The target is the putative DNA-binding protein YizB from Actinomycetes: MDSDRRGQWLRGVLDICVLALLSKGESYGYQLAQALDAAGVGPIQGGTLYPVLLRLQKTGLVTAQWREGNAGPARKYYRLTDDGHAALRAGGSAWLTFVQPVNDIVTKGVTR

The starting antibody Fv, with VH and VL each numbered sequentially, is: VH: QITLKESGPTLVKPTQTLTLTCTFSGFSADDDDDMVSWIRQPPGKALEWLASIFGNDKKRYNPSLKSRLTVTKDTSKNQVVLTMTNMDPVDTATYYCAREEDQGFQYWGQGTLVTVSS VL: DIQMTQSPSSLSTSVGDRVTITCRASQDIDHTLAWYQQKPGKAPKLLIYDADFLQSGVASRFSGSGSGTDFTFTISSLQPEDVATYFCQQSYRMPYTFGQGTKLEIK

The predicted pose of the binder on its target:
Amino acid sequence: MDSDRRGQWLRGVLDICVLALLSKGESYGYQLAQALDAAGVGPIQGGTLYPVLLRLQKTGLVTAQWREGNAGPARKYYRLTDDGHAALRAGGSAWLTFVQPVNDIVTKGVTR
Amino acid sequence: QITLKESGPTLVKPTQTLTLTCTFSGFSADDDDDMVSWIRQPPGKALEWLASIFGNDKKRYNPSLKSRLTVTKDTSKNQVVLTMTNMDPVDTATYYCAREEDQGFQYWGQGTLVTVSS
Amino acid sequence: DIQMTQSPSSLSTSVGDRVTITCRASQDIDHTLAWYQQKPGKAPKLLIYDADFLQSGVASRFSGSGSGTDFTFTISSLQPEDVATYFCQQSYRMPYTFGQGTKLEIK
Repeated sequence: MDSDRRGQWLRGVLDICVLALLSKGESYGYQLAQALDAAGVGPIQGGTLYPVLLRLQKTGLVTAQWREGNAGPARKYYRLTDDGHAALRAGGSAWLTFVQPVNDIVTKGVTR
Repeated sequence: QITLKESGPTLVKPTQTLTLTCTFSGFSADDDDDMVSWIRQPPGKALEWLASIFGNDKKRYNPSLKSRLTVTKDTSKNQVVLTMTNMDPVDTATYYCAREEDQGFQYWGQGTLVTVSS
Repeated sequence: DIQMTQSPSSLSTSVGDRVTITCRASQDIDHTLAWYQQKPGKAPKLLIYDADFLQSGVASRFSGSGSGTDFTFTISSLQPEDVATYFCQQSYRMPYTFGQGTKLEIK
């Protein structure tokens, strides 16, 4: 798999992927990167993931909070806001609608 | 665009109190995701974490130095202040303020050398 | 407190060589380990966090691995600009603690 090509594709969709992962519950950056890798869109470098998290936070779609355990690591947890859930529903639906004709065009080219 | 810079005296006498100021930009220090830390490095030795202050004003101190340390913030000036009492020549070190983004200090000030001698 | 022990304390190798530095934690710290580079008179520079995540803008010849108590830092092909002291840091619990450092030199 061409990692440069994968990186180019991810720039357009990584924010929606992150919102979708956070819709299942709060998470921190390492855990999100692991989930993306397990889903087959990784590996994701911190230099790619954290700018997305920062942008989502600045636009009000997620919030972040340090959580400290007495014996466990201090982690910065991210959570969707109400606007984040709405953005996921709208942006996710738009993406799923958009990707369908792209897949149709590509499939015709590849299966010829 | 996050920056931090330490300022304060470069020479203090034994028993005096050290006050250092970290002036920062690019964040407010009042948000739930903010944390500013003080870390020092004696010449030629390992770094030592001193204290952290969170956006909600929660504070954590190195237990070995807790009785001597106070960290506070003034978000109207974009500053975090460290006070360390009863300075001793062994406290001679470069003092840094730094910001941890997640499981690592991505942003450091340039550091300020504080020499403790009579 | 969690003690971080690095090995070796110093290392002298040639340009192009593979460099390996290890860090051992006195207790299980999961994956919460960072690696820093520090040149004389400068602040530390974060290279790797969470054991194996490369910080943005850091060259791909740097890598890390490990979890639990044993961690490894690698430079795949040493460059002249890599002359520095390298050290690990755990962020599993406060107080955060640092390794004593490994001074890397070129023969």

All structures here are computed rather than measured, so every effect on binding is a prediction.

VH D32, in CDR-H1, rests against target Q65 and shares a backbone hydrogen bond with target W66. Does D32→Y make a stronger binder, a weaker one, or no difference? A weaker one is predicted, so the parent sequence, the best design so far, stays. The variant has no reliable bound structure to inspect, though the large ring may be hard to fit where the backbones meet.

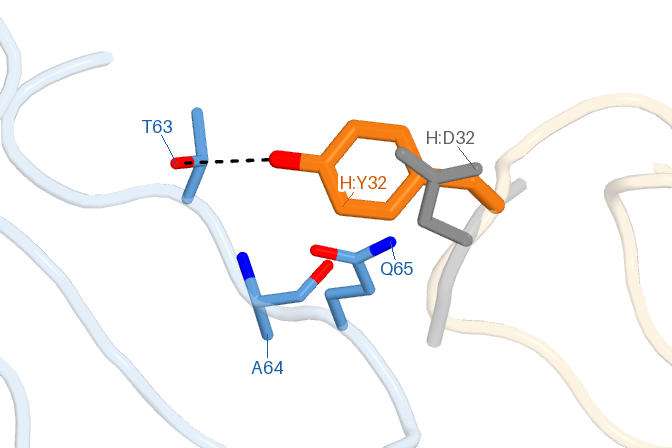
VH D32→Y beside target T63, A64 and Q65, with the old side chain in gray, the new one in orange and the target in blue. In every panel, a dashed line is a polar contact in that particular model; only those that persist from model to model count as bonds in the text.

The next trial is VH D33→L/E101→W. D33 hydrogen-bonds to target Q57 and lies against A64 and K76, while E101, in CDR-H3, forms a salt bridge with that lysine. Which should bind more tightly, the variant or the parent sequence? The parent sequence. The variant cannot be placed on the target with confidence. Losing acidic groups around a lysine is a plausible cost, but the changes cannot be judged separately.

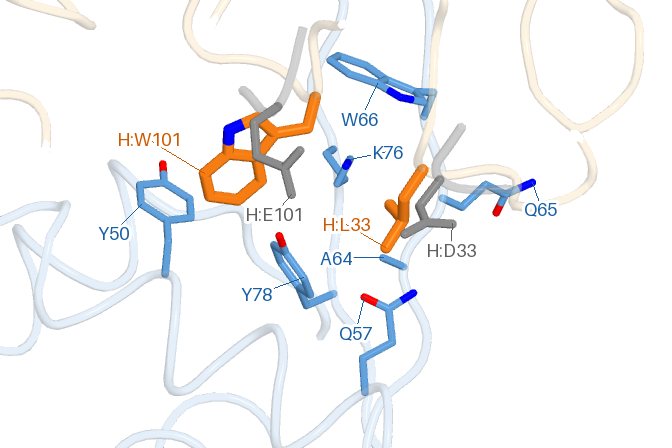
VH D33→L/E101→W overlaid on the parent sequence's pose, with target residues including Q57, A64, W66 and K76.

VL T32, in CDR-L1, touches target P73. Would you expect T32→N to destabilise the complex? No, stability likely stays the same. Asparagine keeps the proline contact and adds a hydrogen bond to target R75, which may only repay the cost of shedding bound water. The change is not kept.

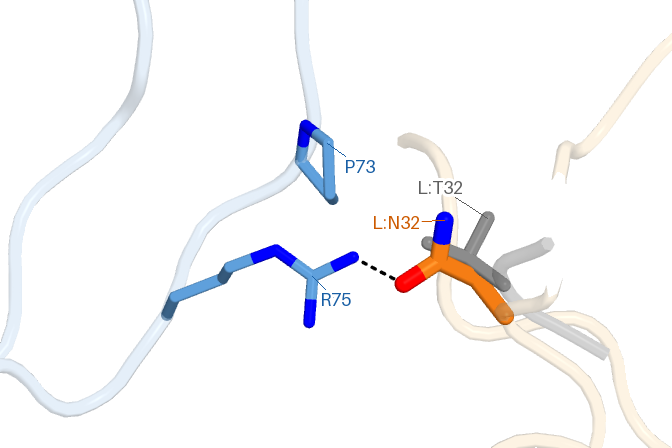
VL T32→N with target P73 and R75.

VH K58, in CDR-H2, makes a salt bridge with target E68. Where does K58→N belong: stronger, weaker or unchanged? Predicted binding is about unchanged, and K58 stays. Asparagine hardly reaches the glutamate, but VH R60 also pairs with it, which may make the lysine dispensable.

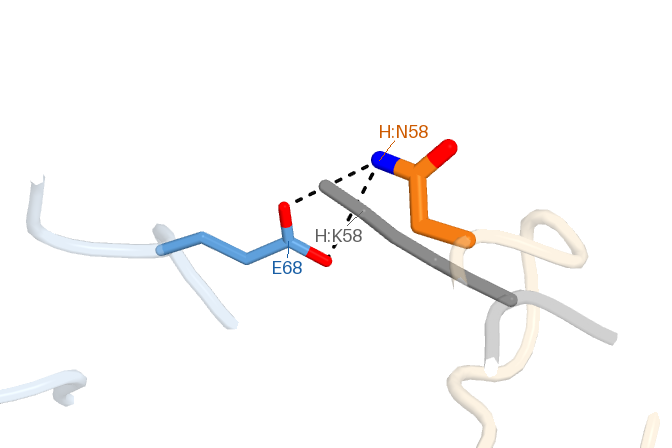
VH K58→N with target E68.

VH D34, in CDR-H1, only grazes target W66. Between D34→A and the parent sequence, which is the tighter binder? The variant is predicted to be far tighter, and it becomes the parent sequence.

Alanine makes just as little contact, so the effect looks indirect. VH D33 gains a salt bridge with target K76, while VH E101 loses its backbone hydrogen bond to that lysine and VH D102 no longer lies against target Y50. Removing a charge from a run of aspartates may help the loop settle into a suitable shape.

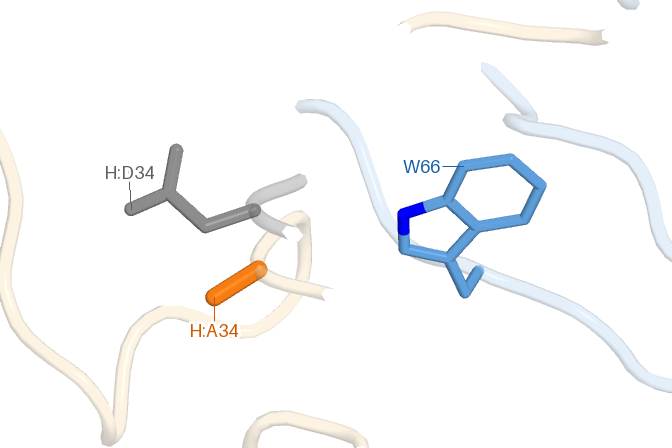
VH D34→A with target W66.

VH D32 still meets target Q65 and bonds to the backbone of W66. Would stripping its side chain with D32→G destabilise the complex? No, the complex is likely about as stable, and D32 stays. Glycine gives up the Q65 contact but keeps the backbone bond, and VH D33 gains a backbone bond to target A64. This suggests that tyrosine's trouble here comes from its bulk more than from the missing acid.

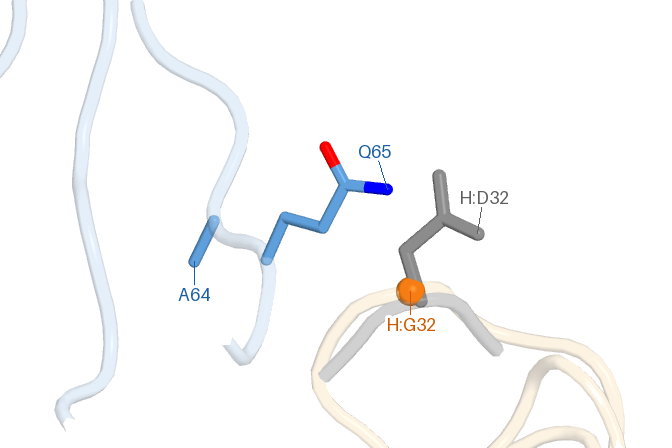
VH D32→G with target A64 and Q65.

VH D33 now combines its salt bridge to target K76 with hydrogen bonds to Q57 and W66 and contact with A64. Is D33→W a stronger binder, a weaker one, or much the same? It is predicted to be far weaker and is dropped. No dependable bound structure emerges, but a bulky indole probably suits neither the space nor the polar partners of this aspartate.

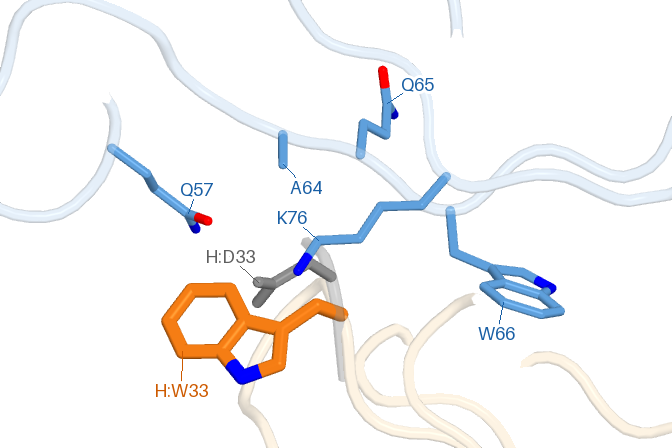
VH D33→W with target Q57, A64, Q65, W66 and K76.

VH D102, in CDR-H3, forms a salt bridge with target R75, and both touches target K76 and hydrogen-bonds to its backbone. Which holds the target more tightly, D102→G or the parent sequence? Neither: they look equivalent in the prediction, so the parent sequence stands.

Glycine only skims the target, and its neighbours adjust. VH E101 regains its backbone bond to target K76, VH Q103 trades target A74 and R75 for Y50, and VL H31 switches its hydrogen bond from target R75 to Y30. These shifts may make up for the lost aspartate.

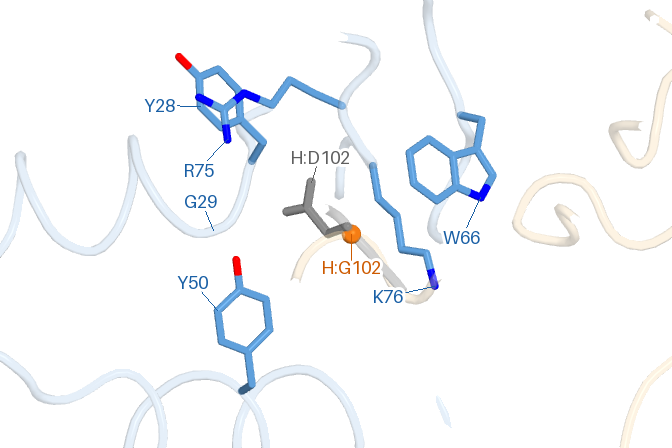
VH D102→G with target residues including Y50, W66, R75 and K76.

Beside VH D102 and its salt bridge, VH Q103 hydrogen-bonds to the backbone of target A74 and leans on R75. Would D102→H/Q103→Y destabilise the complex? Yes, likely by a wide margin, and the pair is dropped.

Histidine meets target Y50, while tyrosine lies against R75 and bonds to the backbone of K76. Target R75 loses its bonds to VL H31 and D50 and pairs with VL D30 instead. Crowding around that arginine may be the problem, although neither change can be blamed alone.

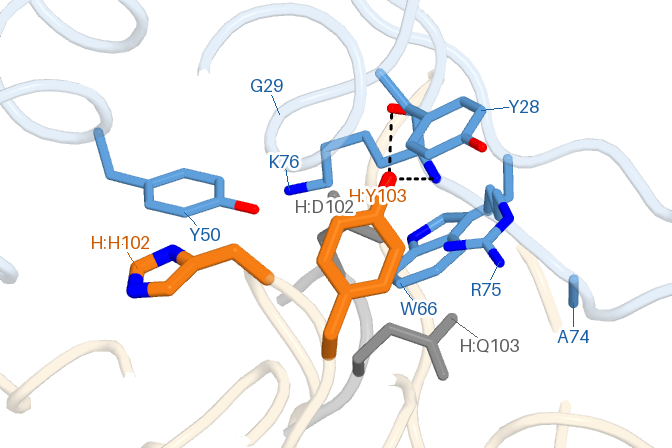
VH D102→H/Q103→Y with target residues including Y50, A74, R75 and K76.

VH D102→Y replaces the same aspartate, with its links to target R75 and K76, and leaves VH Q103 in place. Stronger, weaker or no change? Stronger binding is predicted, and Y102 joins the parent sequence. The new ring sits against target Y50, and VH F54 gains contact with target E68, although VL L54 loses a backbone bond to target G47. Aromatic contact may be worth more here than a salt bridge that glycine can do without.

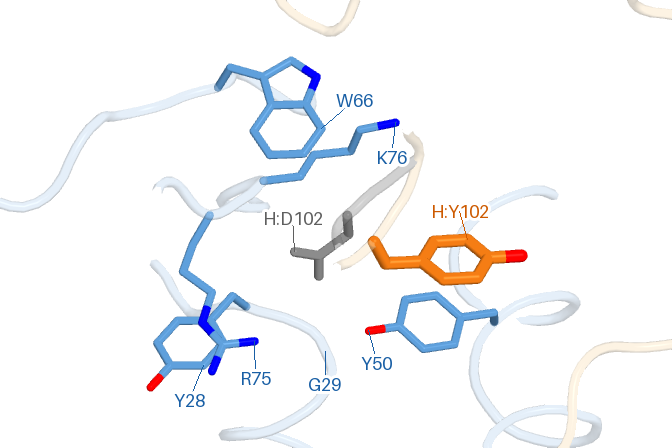
VH D102→Y with target residues including Y50, W66, R75 and K76.

In the first CDR of each chain, VH M35 touches target W66, and VL H31 touches target Y30 and hydrogen-bonds to R75. Which binds more tightly, VH M35→I/VL H31→Y or the parent sequence? The parent sequence, by a large predicted margin, so it stays.

Both new residues keep those contacts, and the tyrosine also presses on target R75, which loses its contact with VH Q103 and its salt bridge to VL D50. The larger ring may disturb this cluster, or branched isoleucine may fit its loop poorly. The trial cannot separate the two.

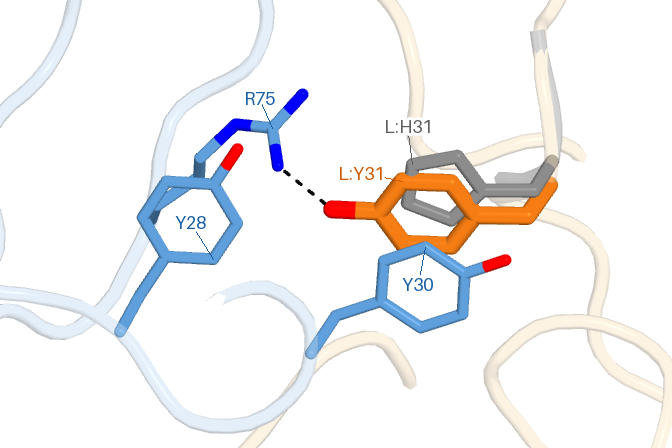
VL H31→Y with target Y28, Y30 and R75.

VH E101 pairs with target K76 in a salt bridge. Should E101→R make the complex less stable? Yes, it is likely destabilised, and E101 stays. Arginine reaches the target's L54 and makes a backbone hydrogen bond to K76, but it also puts a positive charge beside that lysine. Repulsion is the likely cost, and the VH D32 contacts with target Q65 and W66 disappear too, as does the VH F54 contact with target E68.

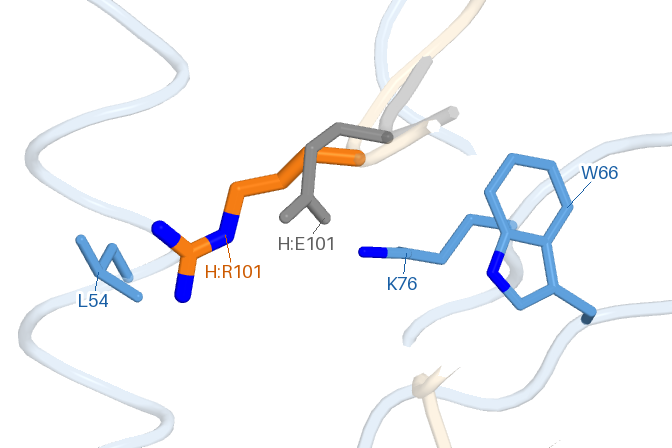
VH E101→R with target L54, W66 and K76.

In CDR-H3, VH E100 lies against target W66, and VH Y102 against target Y50. Does E100→M/Y102→D strengthen binding, weaken it or leave it alone? Predicted binding is about the same, so the pair is not kept. Methionine holds the W66 contact, while aspartate recovers the salt bridge to target R75 and hydrogen-bonds to Y50. Since tyrosine outperforms aspartate as a single change, methionine may be offsetting its loss.

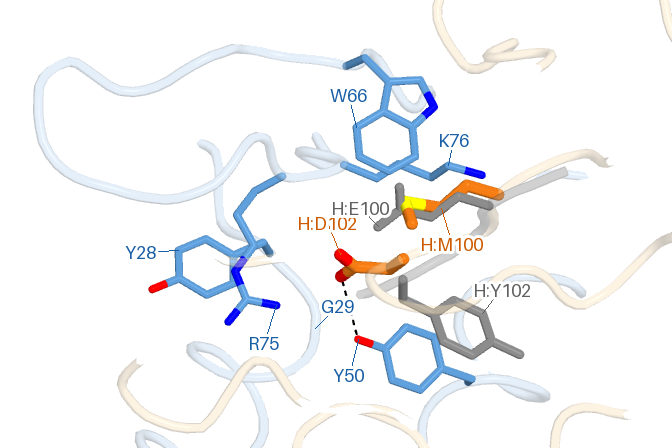
VH E100→M/Y102→D with target residues including Y50, W66, R75 and K76.

VL L54, in CDR-L2, has only a glancing contact with target G47. Is L54→W or the parent sequence the tighter binder? Neither is predicted to have the edge, and leucine stays. Tryptophan rests on target Q45 and makes a backbone hydrogen bond with it, but these contacts may be too peripheral to matter.

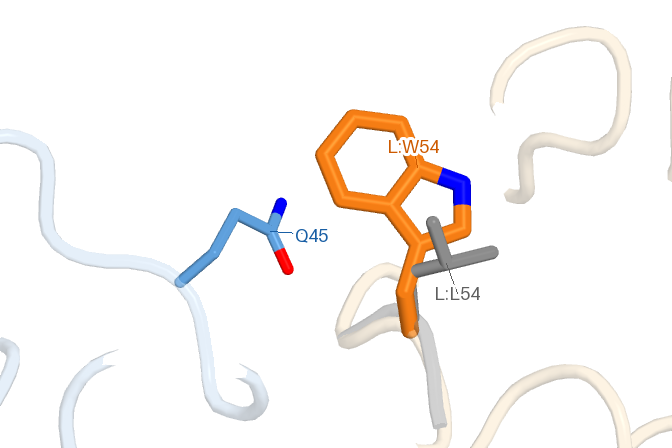
VL L54→W with target Q45.

VH A34 just brushes target W66, while VH E100 sits against it. Would you expect A34→V/E100→R to destabilise the complex? No, it is likely stabilised, and both changes enter the parent sequence.

Valine still makes little contact. Arginine stays against W66 and adds a hydrogen bond to the backbone of target A74. Elsewhere, VL D50 exchanges its salt bridge with target R75 for a hydrogen bond to Y50, and VH D33 exchanges its salt bridge with target K76 for a backbone bond. Arginine's long stem and hydrogen-donating tip seem to suit the site, but valine could contribute by shaping its loop.

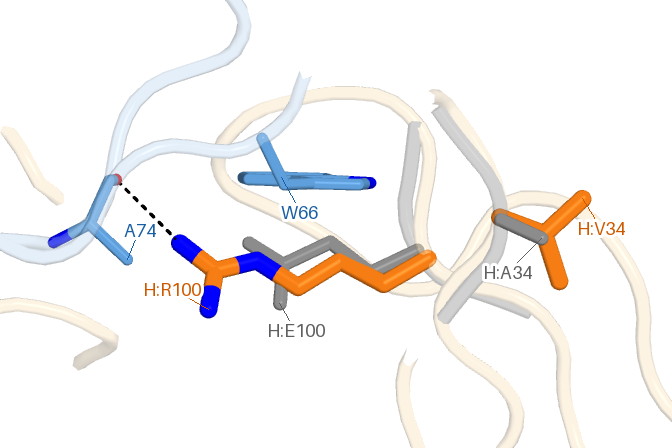
VH A34→V/E100→R with target W66 and A74.

VL Y92, in CDR-L3, lies along target G72 and P73 and hydrogen-bonds to the backbone of A71. Which bin fits Y92→R: stronger, weaker or unchanged? Binding is predicted to be about unchanged, and tyrosine stays. Arginine reproduces those contacts, although the hydrogen bonds from VL D50 to target Y50 and from VL R93 to target A71 are lost. Reach and a hydrogen-bond donor may matter more here than a ring.

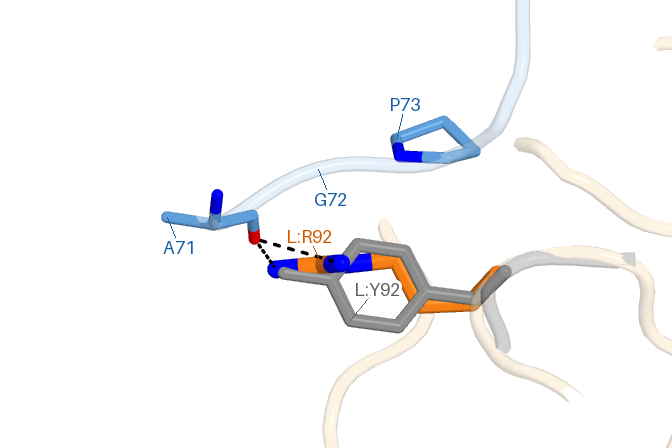
VL Y92→R with target A71, G72 and P73.

VH D33 engages target Q57, A64, W66 and K76, while VL F53, in CDR-L2, nestles among target Y30, A33, G46 and Y50. Which binds more tightly, VH D33→I/VL F53→I or the parent sequence? The parent sequence is predicted to be far tighter, and it is retained.

VH I33 still touches target Q57 but cannot hydrogen-bond to it through its side chain, and it loses K76. VL I53 no longer reaches target Y30 or A33. Either loss could matter, and the first fits the other replacements of VH D33.

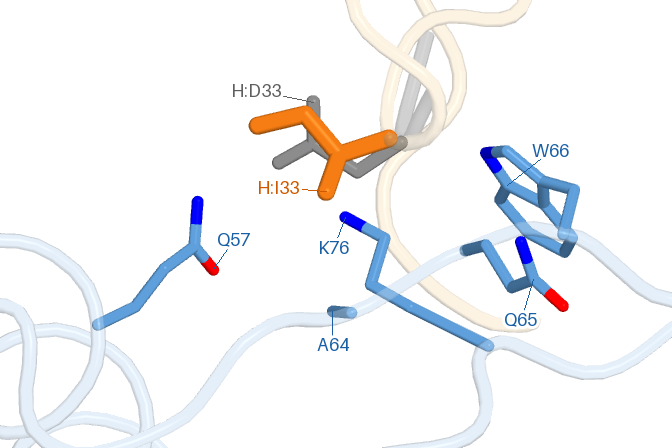
VH D33→I with target Q57, A64, Q65, W66 and K76.

The best design of the series carries VH D34→V/E100→R/D102→Y. It has a confidently modelled interface and is predicted to bind far better than the start: VH: QITLKESGPTLVKPTQTLTLTCTFSGFSADDDDVMVSWIRQPPGKALEWLASIFGNDKKRYNPSLKSRLTVTKDTSKNQVVLTMTNMDPVDTATYYCARREYQGFQYWGQGTLVTVSS VL: DIQMTQSPSSLSTSVGDRVTITCRASQDIDHTLAWYQQKPGKAPKLLIYDADFLQSGVASRFSGSGSGTDFTFTISSLQPEDVATYFCQQSYRMPYTFGQGTKLEIK

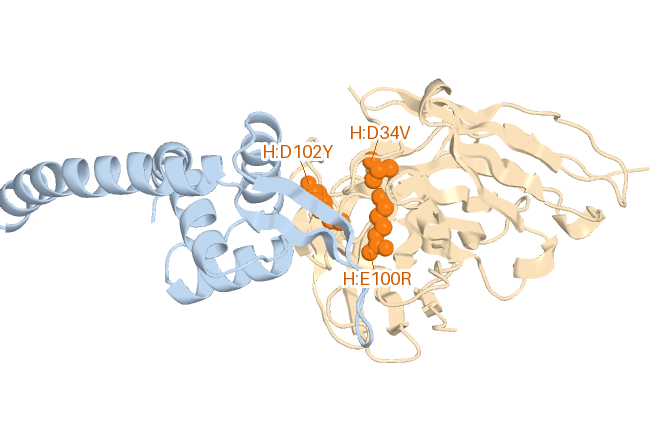
The whole final complex, with the target in pale blue, the binder in pale orange and the side chains that differ from the start as orange spheres.

The predictions favor a binder that covers the target's strand residues W66, R75 and K76 and the helix residues Y30 and Y50. Near target K76, they favor acids at VH 33 and 101, with the small aspartate at 33 also bonding to target Q57. Against target W66, they favor long or aromatic side chains: VH M35, F54 and R100. VH Y102 and VL Y49 and F53 put rings against target Y50, while VL H31 and F53 meet target Y30. VH 34 appears to do best small and uncharged, even though it scarcely contacts the target.

There is some freedom at VH 58 and VL 32, 54 and 92, where the changes tried leave predicted binding about level. The things to avoid are a bulky ring at VH 32, hydrophobic replacements at VH 33 and a positive charge at VH 101. On the weaker evidence of paired changes, the predictions also disfavor isoleucine at VH 35 or VL 53, and tyrosine pressed against target R75 from VH 103 or VL 31.